Engineer: The target is a bacterial PilZ domain-containing protein: MLKKMWKHLERRRYKRRPVNLSAEIEVEVKKGDVSKKHLLPVRVINLSLQGCCFITNTVLINGKHLFLENIGSKEIEIQIHLPNNLIQIPAKVIWFDYMEEHKGFKVGLSFESMKDINLNFLKQYLSLKR

The starting design is an antibody Fv: VH: EVQLQQSGPELVKPGASVKMSCKASGYTFTSYSMHWNKQSHGKSLEWIGYIFPNSGSAGYNHKFKGKATLTVDKSSSTAYMDVRTLTSEDSAVYYCGRAIVWGILYWGQGTTLTVSS VL: DVLMTQTPLSLPVSLGDQASISCRSSQTLQDLFGESYLEWYLQKPGQSPKLLIYKGSNLASGVPDRFSGSGSGTDFTLKISRVEAEDLGVYYCFQKFQTPFTFGGGTKLEIK

Structure prediction before any mutation:
């Protein structure tokens, strides 16, 4: 946990734009042999072609952190609401940070290969001045 | 104009399966989640689940896991719901809806399923 | 699962009356930015539901301003300042905060 936070010198090839975008994430949580998918609202706070960071309190269910069971080994899908388009991107959770003062989490994602239409929408959005 | 056109009414016997459809037009089908809801006569709505048409990934209300299966055909912009092992408790109107994080903005007209011996 | 409790189950009114419908969730629907993922729908007889209110208080496109939503966290209220005939039907609250997403039991707005 501390090792991941200490590696804040993460490899960034592109500058992340500050944003405030609504999104949904799909997370699979395993309890023993049972697997359950959750669709959770999140708020994306920065965005680039390679990844994003979001903040949420919705991943804490009954005191349990859903990402602890999925981090590092599981892909998630994020649906990001751009002003004119909705994009769906496979991603991996790279890191998370607990924000004690808000009882919430900041989560870093690295985007996987996305379909050309989603990539084009993202490129178009990131090319805008505002 | 966004439209969700659902398949017609179904009258089926207990134990059978039914596959109903929801054809989308007026928007990019693969860009929005499709949600399904059930409404038994005179009762409230129940959320069944969602599907992301782009990936085909679907998630279910545990009450419907094993009962309903959600799929899509991207080439025809159509979402499907298969309901199996039908009983009289499955008699209801079923709605598809295009959703975003804060709302189901567009609803189909509903498909009425009647399960009768 | 998040339980959604609506009151009253039936609300008889005269046209022009104010109407007030309550919805309570079994847990908070509020995110870290103070927004509550609570929606209100109206289902008129023989029709599909129609979105009225999203995020607890925001009017959906085309919804008259005599409708308002208030509340946060676990307690929410839909108000109609002056009921018109087109407002009659069943009102549902719906949470999209945590799966499974769940509806309230409905409130039927009807003429006395």
């Amino acid at each position: 946990m501390l090792k991941k936070m200490w590696k804040h010198l993460e490899r960034r090839r592109y500058k992340r734009r500050p944003v405030n975008l609504s999104a949904e994430i799909e997370v699979e949580v395993k309890k023993g042999d049972v697997s359950k998918k959750h669709l959770l609202p999140v708020r994306v706070i920065n965005l680039s072609l390679q990844g994003c960071c979001f903040i949420t309190n919705t991943v804490l269910i009954n005191g349990k952190h859903l990402f602890l069971e999925n981090i590092g080994s599981k892909e998630i899908e994020i649906q990001i609401h751009l002003p004119n388009n909705l994009i769906q991107i496979p991603a991996k959770v790279i890191w998370f940070d607990y924000m004690e003062e808000h009882k919430g989490f900041k989560v870093g994602l690295s985007f996987e290969s996305m379909k050309d239409i989603n990539l084009n929408f993202l490129k178009q959005y990131l090319s805008l001045k505002r | 104009e966004v439209q969700l056109q659902q398949s017609g009414p179904e009258l089926v016997k207990p134990g059978a399966s039914v596959k109903m459809s929801c054809k989308a037009s007026g928007y990019t089908f693969t860009s929005y989640s499709m949600h399904w809801n059930k409404q038994s006569h005179g009762k409230s709505l129940e959320w069944i689940g969602y599907i992301f048409p782009n990936s085909g990934s679907a998630g279910y209300n545990h009450k419907f896991k094993g009962k309903a299966t959600l799929t899509v055909d991207k080439s025809s912009s159509t979402a499907y719901m298969d309901v199996r092992t039908l009983t009289s408790e499955d008699s209801a109107v079923y709605y598809c809806g295009r959703a975003i994080v804060w709302g189901i903005l567009y609803w189909g007209q509903g498909t009425t399923l009647t399960v009768s011996s | 699962d998040v339980l959604m409790t609506q009151t009253p189950l039936s609300l008889p009114v005269s046209l022009g009356d104010q109407a007030s419908i309550s919805c309570r969730s079994s847990q908070t629907l509020q995110d870290l930015f103070g927004e509550s993922y609570l929606e209100w729908y109206l289902q008129k007889p023989g029709q599909s539901p129609k979105l009225l209110i999203y995020k607890g208080s925001n009017l959906a496109s085309g919804v008259p301003d005599r409708f308002s939503g208030s509340g946060s966290g676990t307690d929410f209220t839909l108000k109609i300042s002056r009921v018109e005939a087109e407002d009659l039907g069943v009102y549902y609250c719906f949470q999209k905060f945590q799966t499974p997403f769940t509806f309230g039991g409905g409130t039927k707005l009807e003429i006395k």

Where does it sit?

Analyst: Mostly across the target's strands. The heavy chain, HC, meets E24, E26, H81 and L86, the light chain, LC, meets P41, R43, I55 and N57, and both touch L39. Antibody residues carry HC or LC, numbered sequentially along each chain; unprefixed residues are the target's. Every structure and effect on binding here is computed, not measured. Each step modifies the template, meaning the best design so far.

Engineer: What does HC I100→T/LC F33→L do to the strength of the complex?

Analyst: It is predicted to strengthen it. HC T100 in CDR-H3 rests against H81 as the isoleucine does, and LC L33 in CDR-L1 keeps the phenylalanine's packing on R43 and I55. Smaller side chains apparently suffice, but the contacts don't explain the gain: packing on P41, T58 and I61 actually thins elsewhere. Both replacements enter the template.

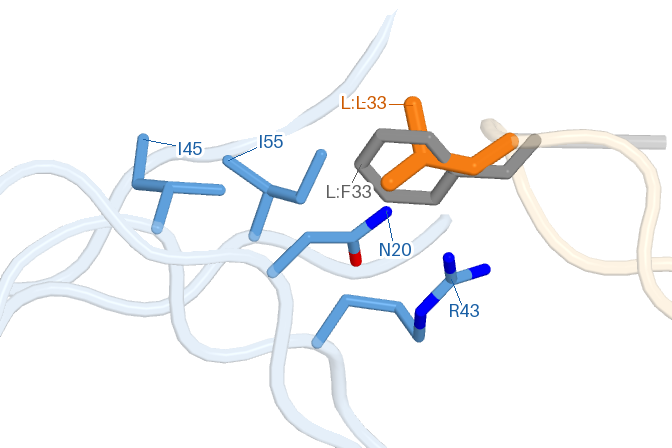
LC F33→L near the target's R43 and I55, with the old side chain gray, the new one orange and target residues blue. In every panel, a dashed line is a polar contact in that particular model; a bond that most other predictions lack is treated as absent in the text.

Engineer: Does HC S31→T/HC S33→Q/LC F97→T compromise binding relative to that template?

Analyst: No, it's a predicted improvement. In CDR-H1, HC S33 hardly reaches Q79, whereas the longer glutamine hydrogen-bonds to both Q79 and E24, as suits an amide that can donate and accept. HC T31 keeps the backbone bond to Q79 and adds packing on L86. LC 97 in CDR-L3 only grazes the target either way, but nearby LC T99 trades packing on H38 for bonds to the L39 backbone. The replacements share the credit and all carry forward.

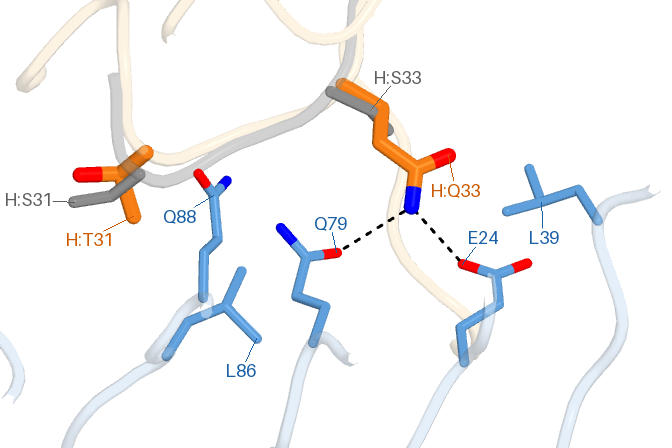
HC S31→T/HC S33→Q with the target's E24, Q79 and L86.

Engineer: Would LC E35→P be a gain or a loss for binding?

Analyst: A large predicted loss, with no reliable placement of the antibody. In the template, this CDR-L1 glutamate lies against R43. Proline removes a negative charge beside that arginine and constrains the backbone, and either could be responsible. The glutamate stays.

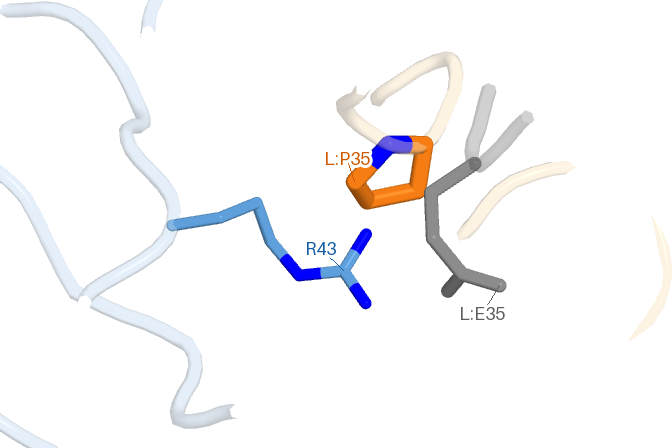
LC E35→P, overlaid on the template's pose beside the target's R43.

Engineer: What's the likely effect of HC T31→L/LC E35→D/LC Y37→T?

Analyst: Likely a large loss, and the binding pose is again uncertain. The template uses HC T31 at Q79 and L86, LC E35 at R43 and LC Y37 at P41. Aspartate keeps the charge with less reach, and threonine lacks a ring to lay against proline, but neither can be blamed separately from the leucine. None is kept.

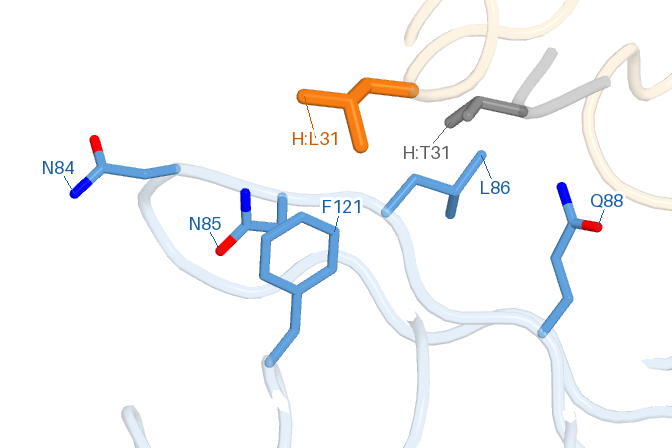
HC T31→L near the target's N85, L86 and Q88.

Engineer: What does HC A58→P, in CDR-H2, do to the complex?

Analyst: It weakens it in the prediction, so alanine stays. Both residues only brush K37, which leaves the loss unexplained by contacts. Proline may strain the stretch that holds HC S57 toward E26 and K37.

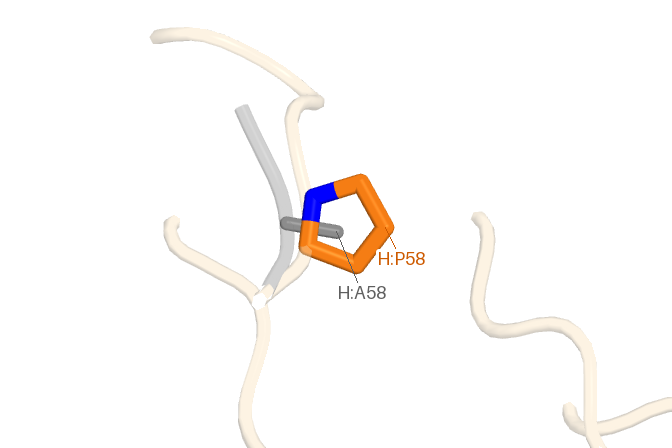
HC A58→P, with no target residue close enough to draw.

Engineer: Does LC T99→N compromise binding?

Analyst: Yes, it is predicted to. The threonine hydrogen-bonds to H38, packs on L39 and pairs backbone to backbone with it. Asparagine instead bonds to the K37 backbone and leans on H38, giving up L39. A new bond from the HC V101 backbone to E24 doesn't make up for it. I infer that threonine's short, branched shape suits lying along this strand, and the template keeps it.

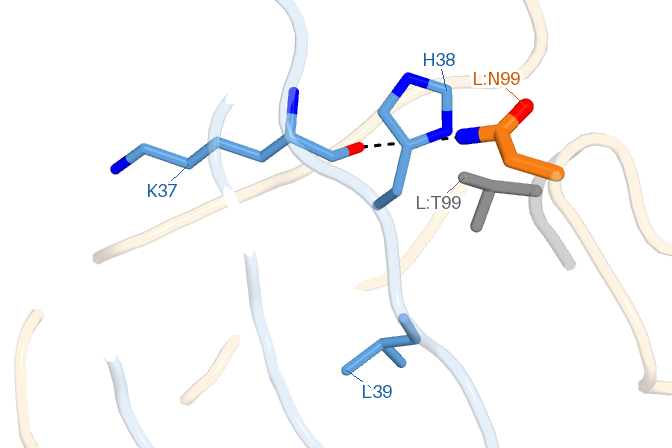
LC T99→N beside the target's K37, H38 and L39.

Engineer: Would HC Y32→H be a gain or a loss?

Analyst: A large loss, as modelled. This CDR-H1 tyrosine packs on L86, which the smaller, more polar histidine scarcely reaches. HC T31 also loses Q79 and L86, and HC T100 loses H81, although HC V101 picks up S22. The tyrosine seems to help seat its neighbours as well as cover the leucine, and it stays.

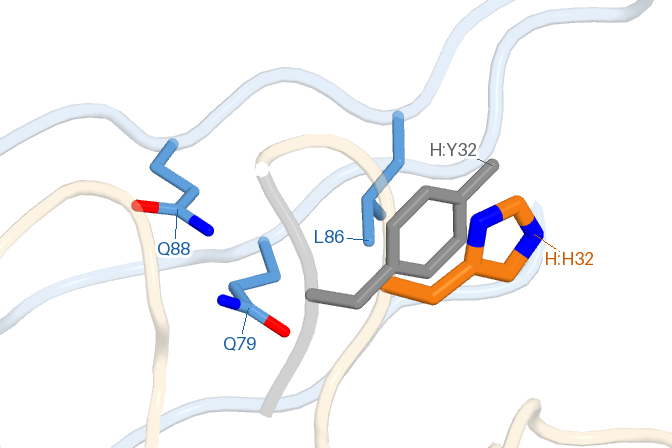
HC Y32→H with the target's Q79, L86 and Q88.

Engineer: What's the likely effect of HC T31→Y/LC L32→I/LC F101→Y?

Analyst: Likely a large loss. HC Y31 packs on F121 in place of the threonine's contacts with Q79 and L86. In CDR-L1, LC I32 retains I55, N57 and G104 but loses T56 and H102, perhaps because it branches closer to the backbone. In CDR-L3, LC Y101 leaves L39 and just skims E24, while LC T99 loses its backbone pairing with L39. Several patches suffer together, so no single cause emerges. The template stands.

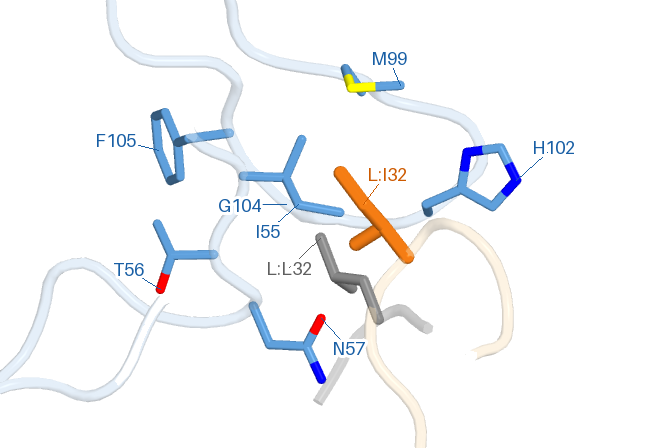
LC L32→I among the target's I55, T56, N57, H102 and G104.

Engineer: What does HC Q33→S/LC L33→F/LC T97→F, restoring those starting residues, do to the complex?

Analyst: It weakens it greatly in the prediction. HC S33 cannot make the glutamine's bonds to E24 and Q79. The phenylalanines add packing, LC F33 on I45 and LC F97 on P41 and T58, yet LC T99 loses its L39 backbone pairing and LC L32 loses G104. LC E35 also leaves R43, while the like-charged LC K55 approaches it. Extra bulk seems a poor trade for that polar arrangement, so the template is unchanged.

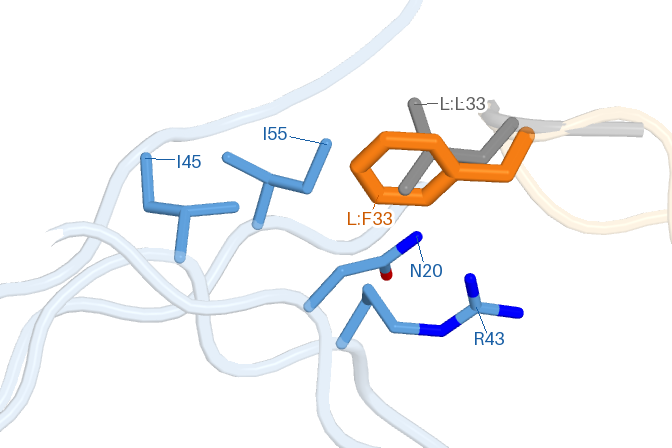
LC L33→F with the target's R43, I45 and I55.

Engineer: Does LC D31→Y/LC L32→K/LC Y37→M compromise binding?

Analyst: Yes, severely by prediction, and no dependable pose emerges. This removes the salt bridge from LC D31 to R43, puts a charge where LC L32 packs around I55, and takes the LC Y37 ring off P41. Each is a plausible cost, and none carries forward.

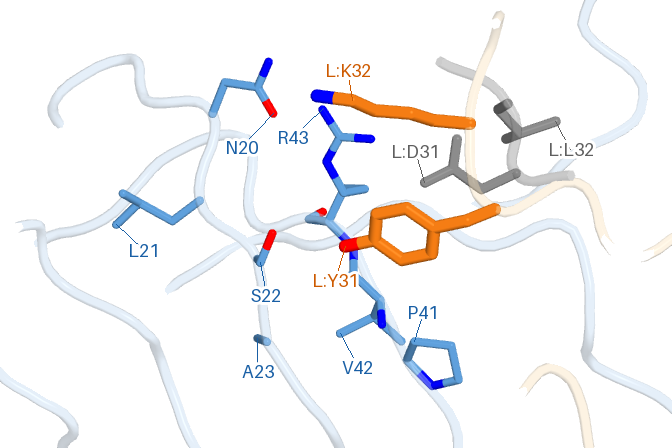
LC D31→Y/LC L32→K, overlaid on the template's pose near the target's P41, V42 and R43.

Engineer: Would LC Q30→G be a gain or a loss?

Analyst: Neither one, as predicted. This CDR-L1 position hydrogen-bonds to N57 through its backbone, and glycine does the same. The side chain appears dispensable, but with no gain the template keeps glutamine.

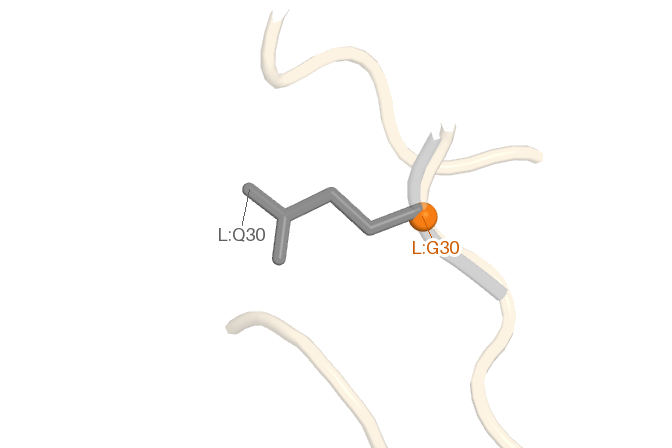
LC Q30→G, with no target residue near enough to show.

Engineer: What's the likely effect of HC Y32→F/HC Y50→W/HC F52→S?

Analyst: Likely a large loss. HC F32 still packs on L86. In CDR-H2, HC W50 keeps the tyrosine's contacts with E26 and L39 and spreads onto K37 and H38, while HC S52 swaps packing on E26 and L39 for a hydrogen bond to E26. Elsewhere, the HC T31 bond to Q79 and the LC T99 backbone pairing with L39 disappear. Reshaping the aromatic cover over L39 may unsettle the fit, though the replacements aren't separated. None is adopted.

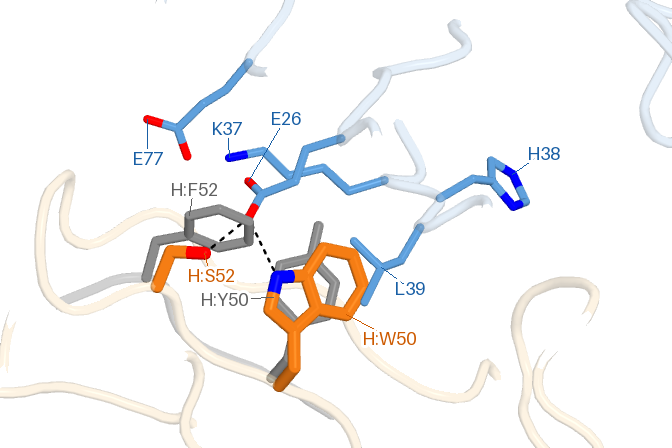
HC Y50→W/HC F52→S with the target's E26, K37, H38 and L39.

Engineer: What does LC Q30→S/LC T99→Y do to the complex?

Analyst: It is predicted to weaken it greatly, leaving the pose unresolved. Since LC 30 tolerates glycine, suspicion falls on LC Y99, whose ring may not fit where threonine lies close along H38 and L39. That agrees with the asparagine result but remains an inference. The template holds.

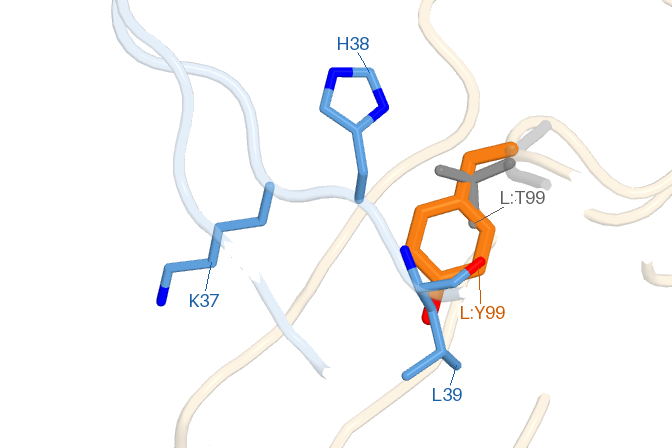
LC T99→Y, overlaid on the template's pose beside the target's K37, H38 and L39.

Engineer: Does HC Y32→F/LC T97→V/LC F101→Y compromise binding?

Analyst: Yes, a loss is predicted. HC F32 keeps L86, and LC V97 skirts L40 and P41 as the threonine does. LC Y101 replaces packing on L39 with a hydrogen bond to its backbone, while LC T99 loses its own bonds there. Both designs with LC Y101 lose that backbone pairing, so the added hydroxyl may interfere, though it never appears alone. All are set aside.

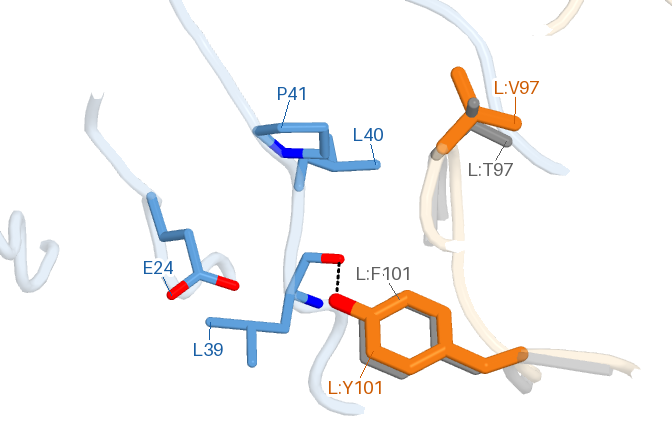
LC T97→V/LC F101→Y with the target's E24, L39, L40 and P41.

Engineer: Would LC E35→H/LC F101→N be a gain or a loss?

Analyst: A large predicted loss, without a trustworthy pose. Histidine removes the acid beside R43, and asparagine removes the hydrophobic ring on L39. Both look like poorer matches for those partners, though their shares are unknown. The template keeps its residues.

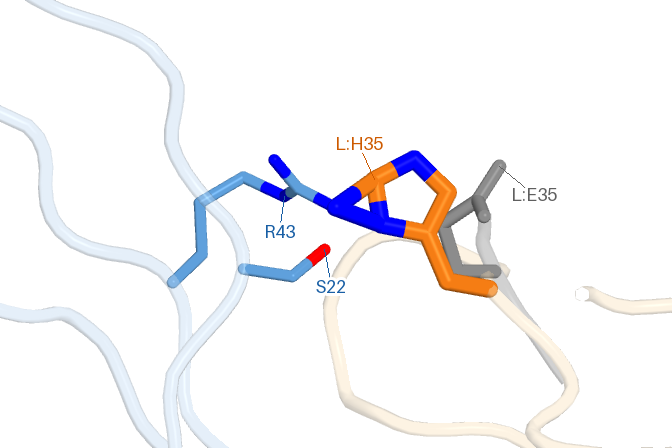
LC E35→H near the target's S22 and R43.

Engineer: What's the likely effect of HC V101→L?

Analyst: Likely a gain in binding. This CDR-H3 valine packs on E24 and H81; leucine keeps both and extends to S22 and A23. The longer nonpolar side chain probably covers strand surface that valine cannot reach. This replacement comes alone, so it earns the credit and joins the template.

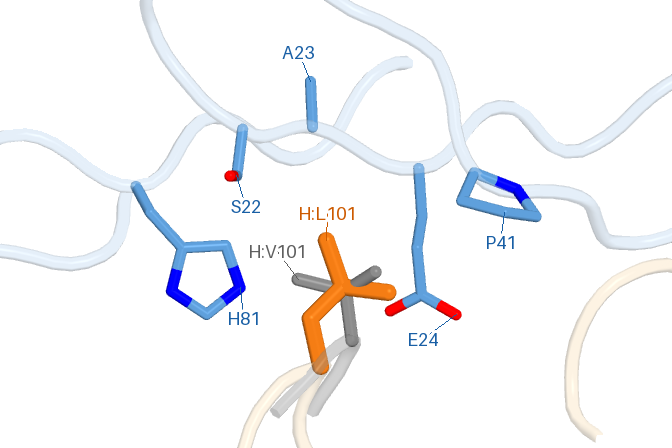
HC V101→L with the target's S22, A23, E24 and H81.

Engineer: What does HC W102→S do to the strength of the complex?

Analyst: Nothing notable is predicted. The tryptophan packs on H81, whereas serine makes no lasting contact, and HC T100 loses H81 too. That packing seems to add little, perhaps because HC L101 also covers H81. With no improvement, tryptophan stays.

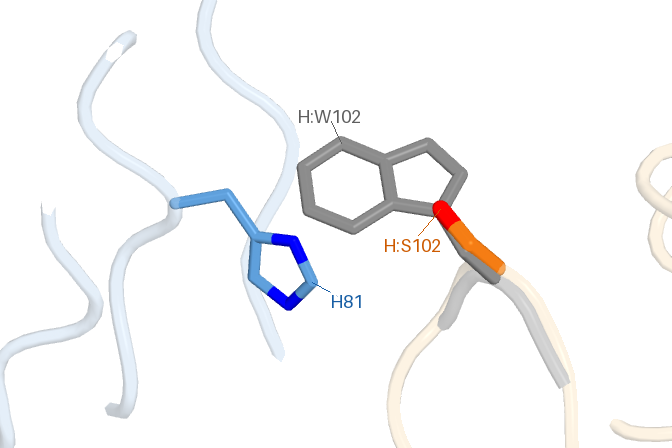
HC W102→S beside the target's H81.

Engineer: Which design is best overall?

Analyst: The one carrying HC S31→T/HC S33→Q/HC I100→T/HC V101→L/LC F33→L/LC F97→T. It has a confidently modelled interface and is predicted to bind far better than the start: VH: EVQLQQSGPELVKPGASVKMSCKASGYTFTTYQMHWNKQSHGKSLEWIGYIFPNSGSAGYNHKFKGKATLTVDKSSSTAYMDVRTLTSEDSAVYYCGRATLWGILYWGQGTTLTVSS VL: DVLMTQTPLSLPVSLGDQASISCRSSQTLQDLLGESYLEWYLQKPGQSPKLLIYKGSNLASGVPDRFSGSGSGTDFTLKISRVEAEDLGVYYCFQKTQTPFTFGGGTKLEIK

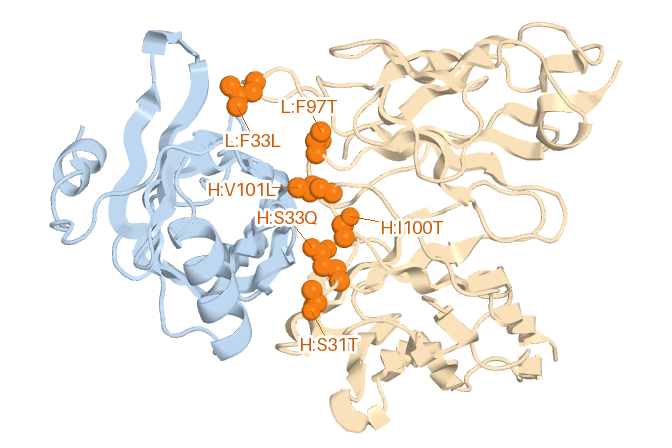
The whole final complex, with the target pale blue, the antibody pale orange and side chains that differ from the start as orange spheres.

Engineer: So what does this target want from a binder?

Analyst: The predictions favor hydrogen bonds along its strands with fitted packing around them. Among lone replacements, the evidence supports threonine at LC 99 against H38 and L39, tyrosine at HC 32 on L86, leucine at HC 101 across S22 to E24, and glutamate over proline at LC 35 beside R43.

Grouped replacements suggest, less firmly, glutamine at HC 33 for E24 and Q79, threonine at HC 31, an acid at LC 31 for R43, and leucines at LC 32 and LC 33 around I55. They also favor keeping HC Y50, HC F52 and LC F101 over L39, and LC Y37 on P41. The side chains at LC 30 and HC 102 appear to matter little.

The predictions argue against proline at HC 58 or LC 35, stripping the acids near R43, and bulk or new hydrogen bonds that come at the cost of the backbone pairing between LC T99 and the target's L39.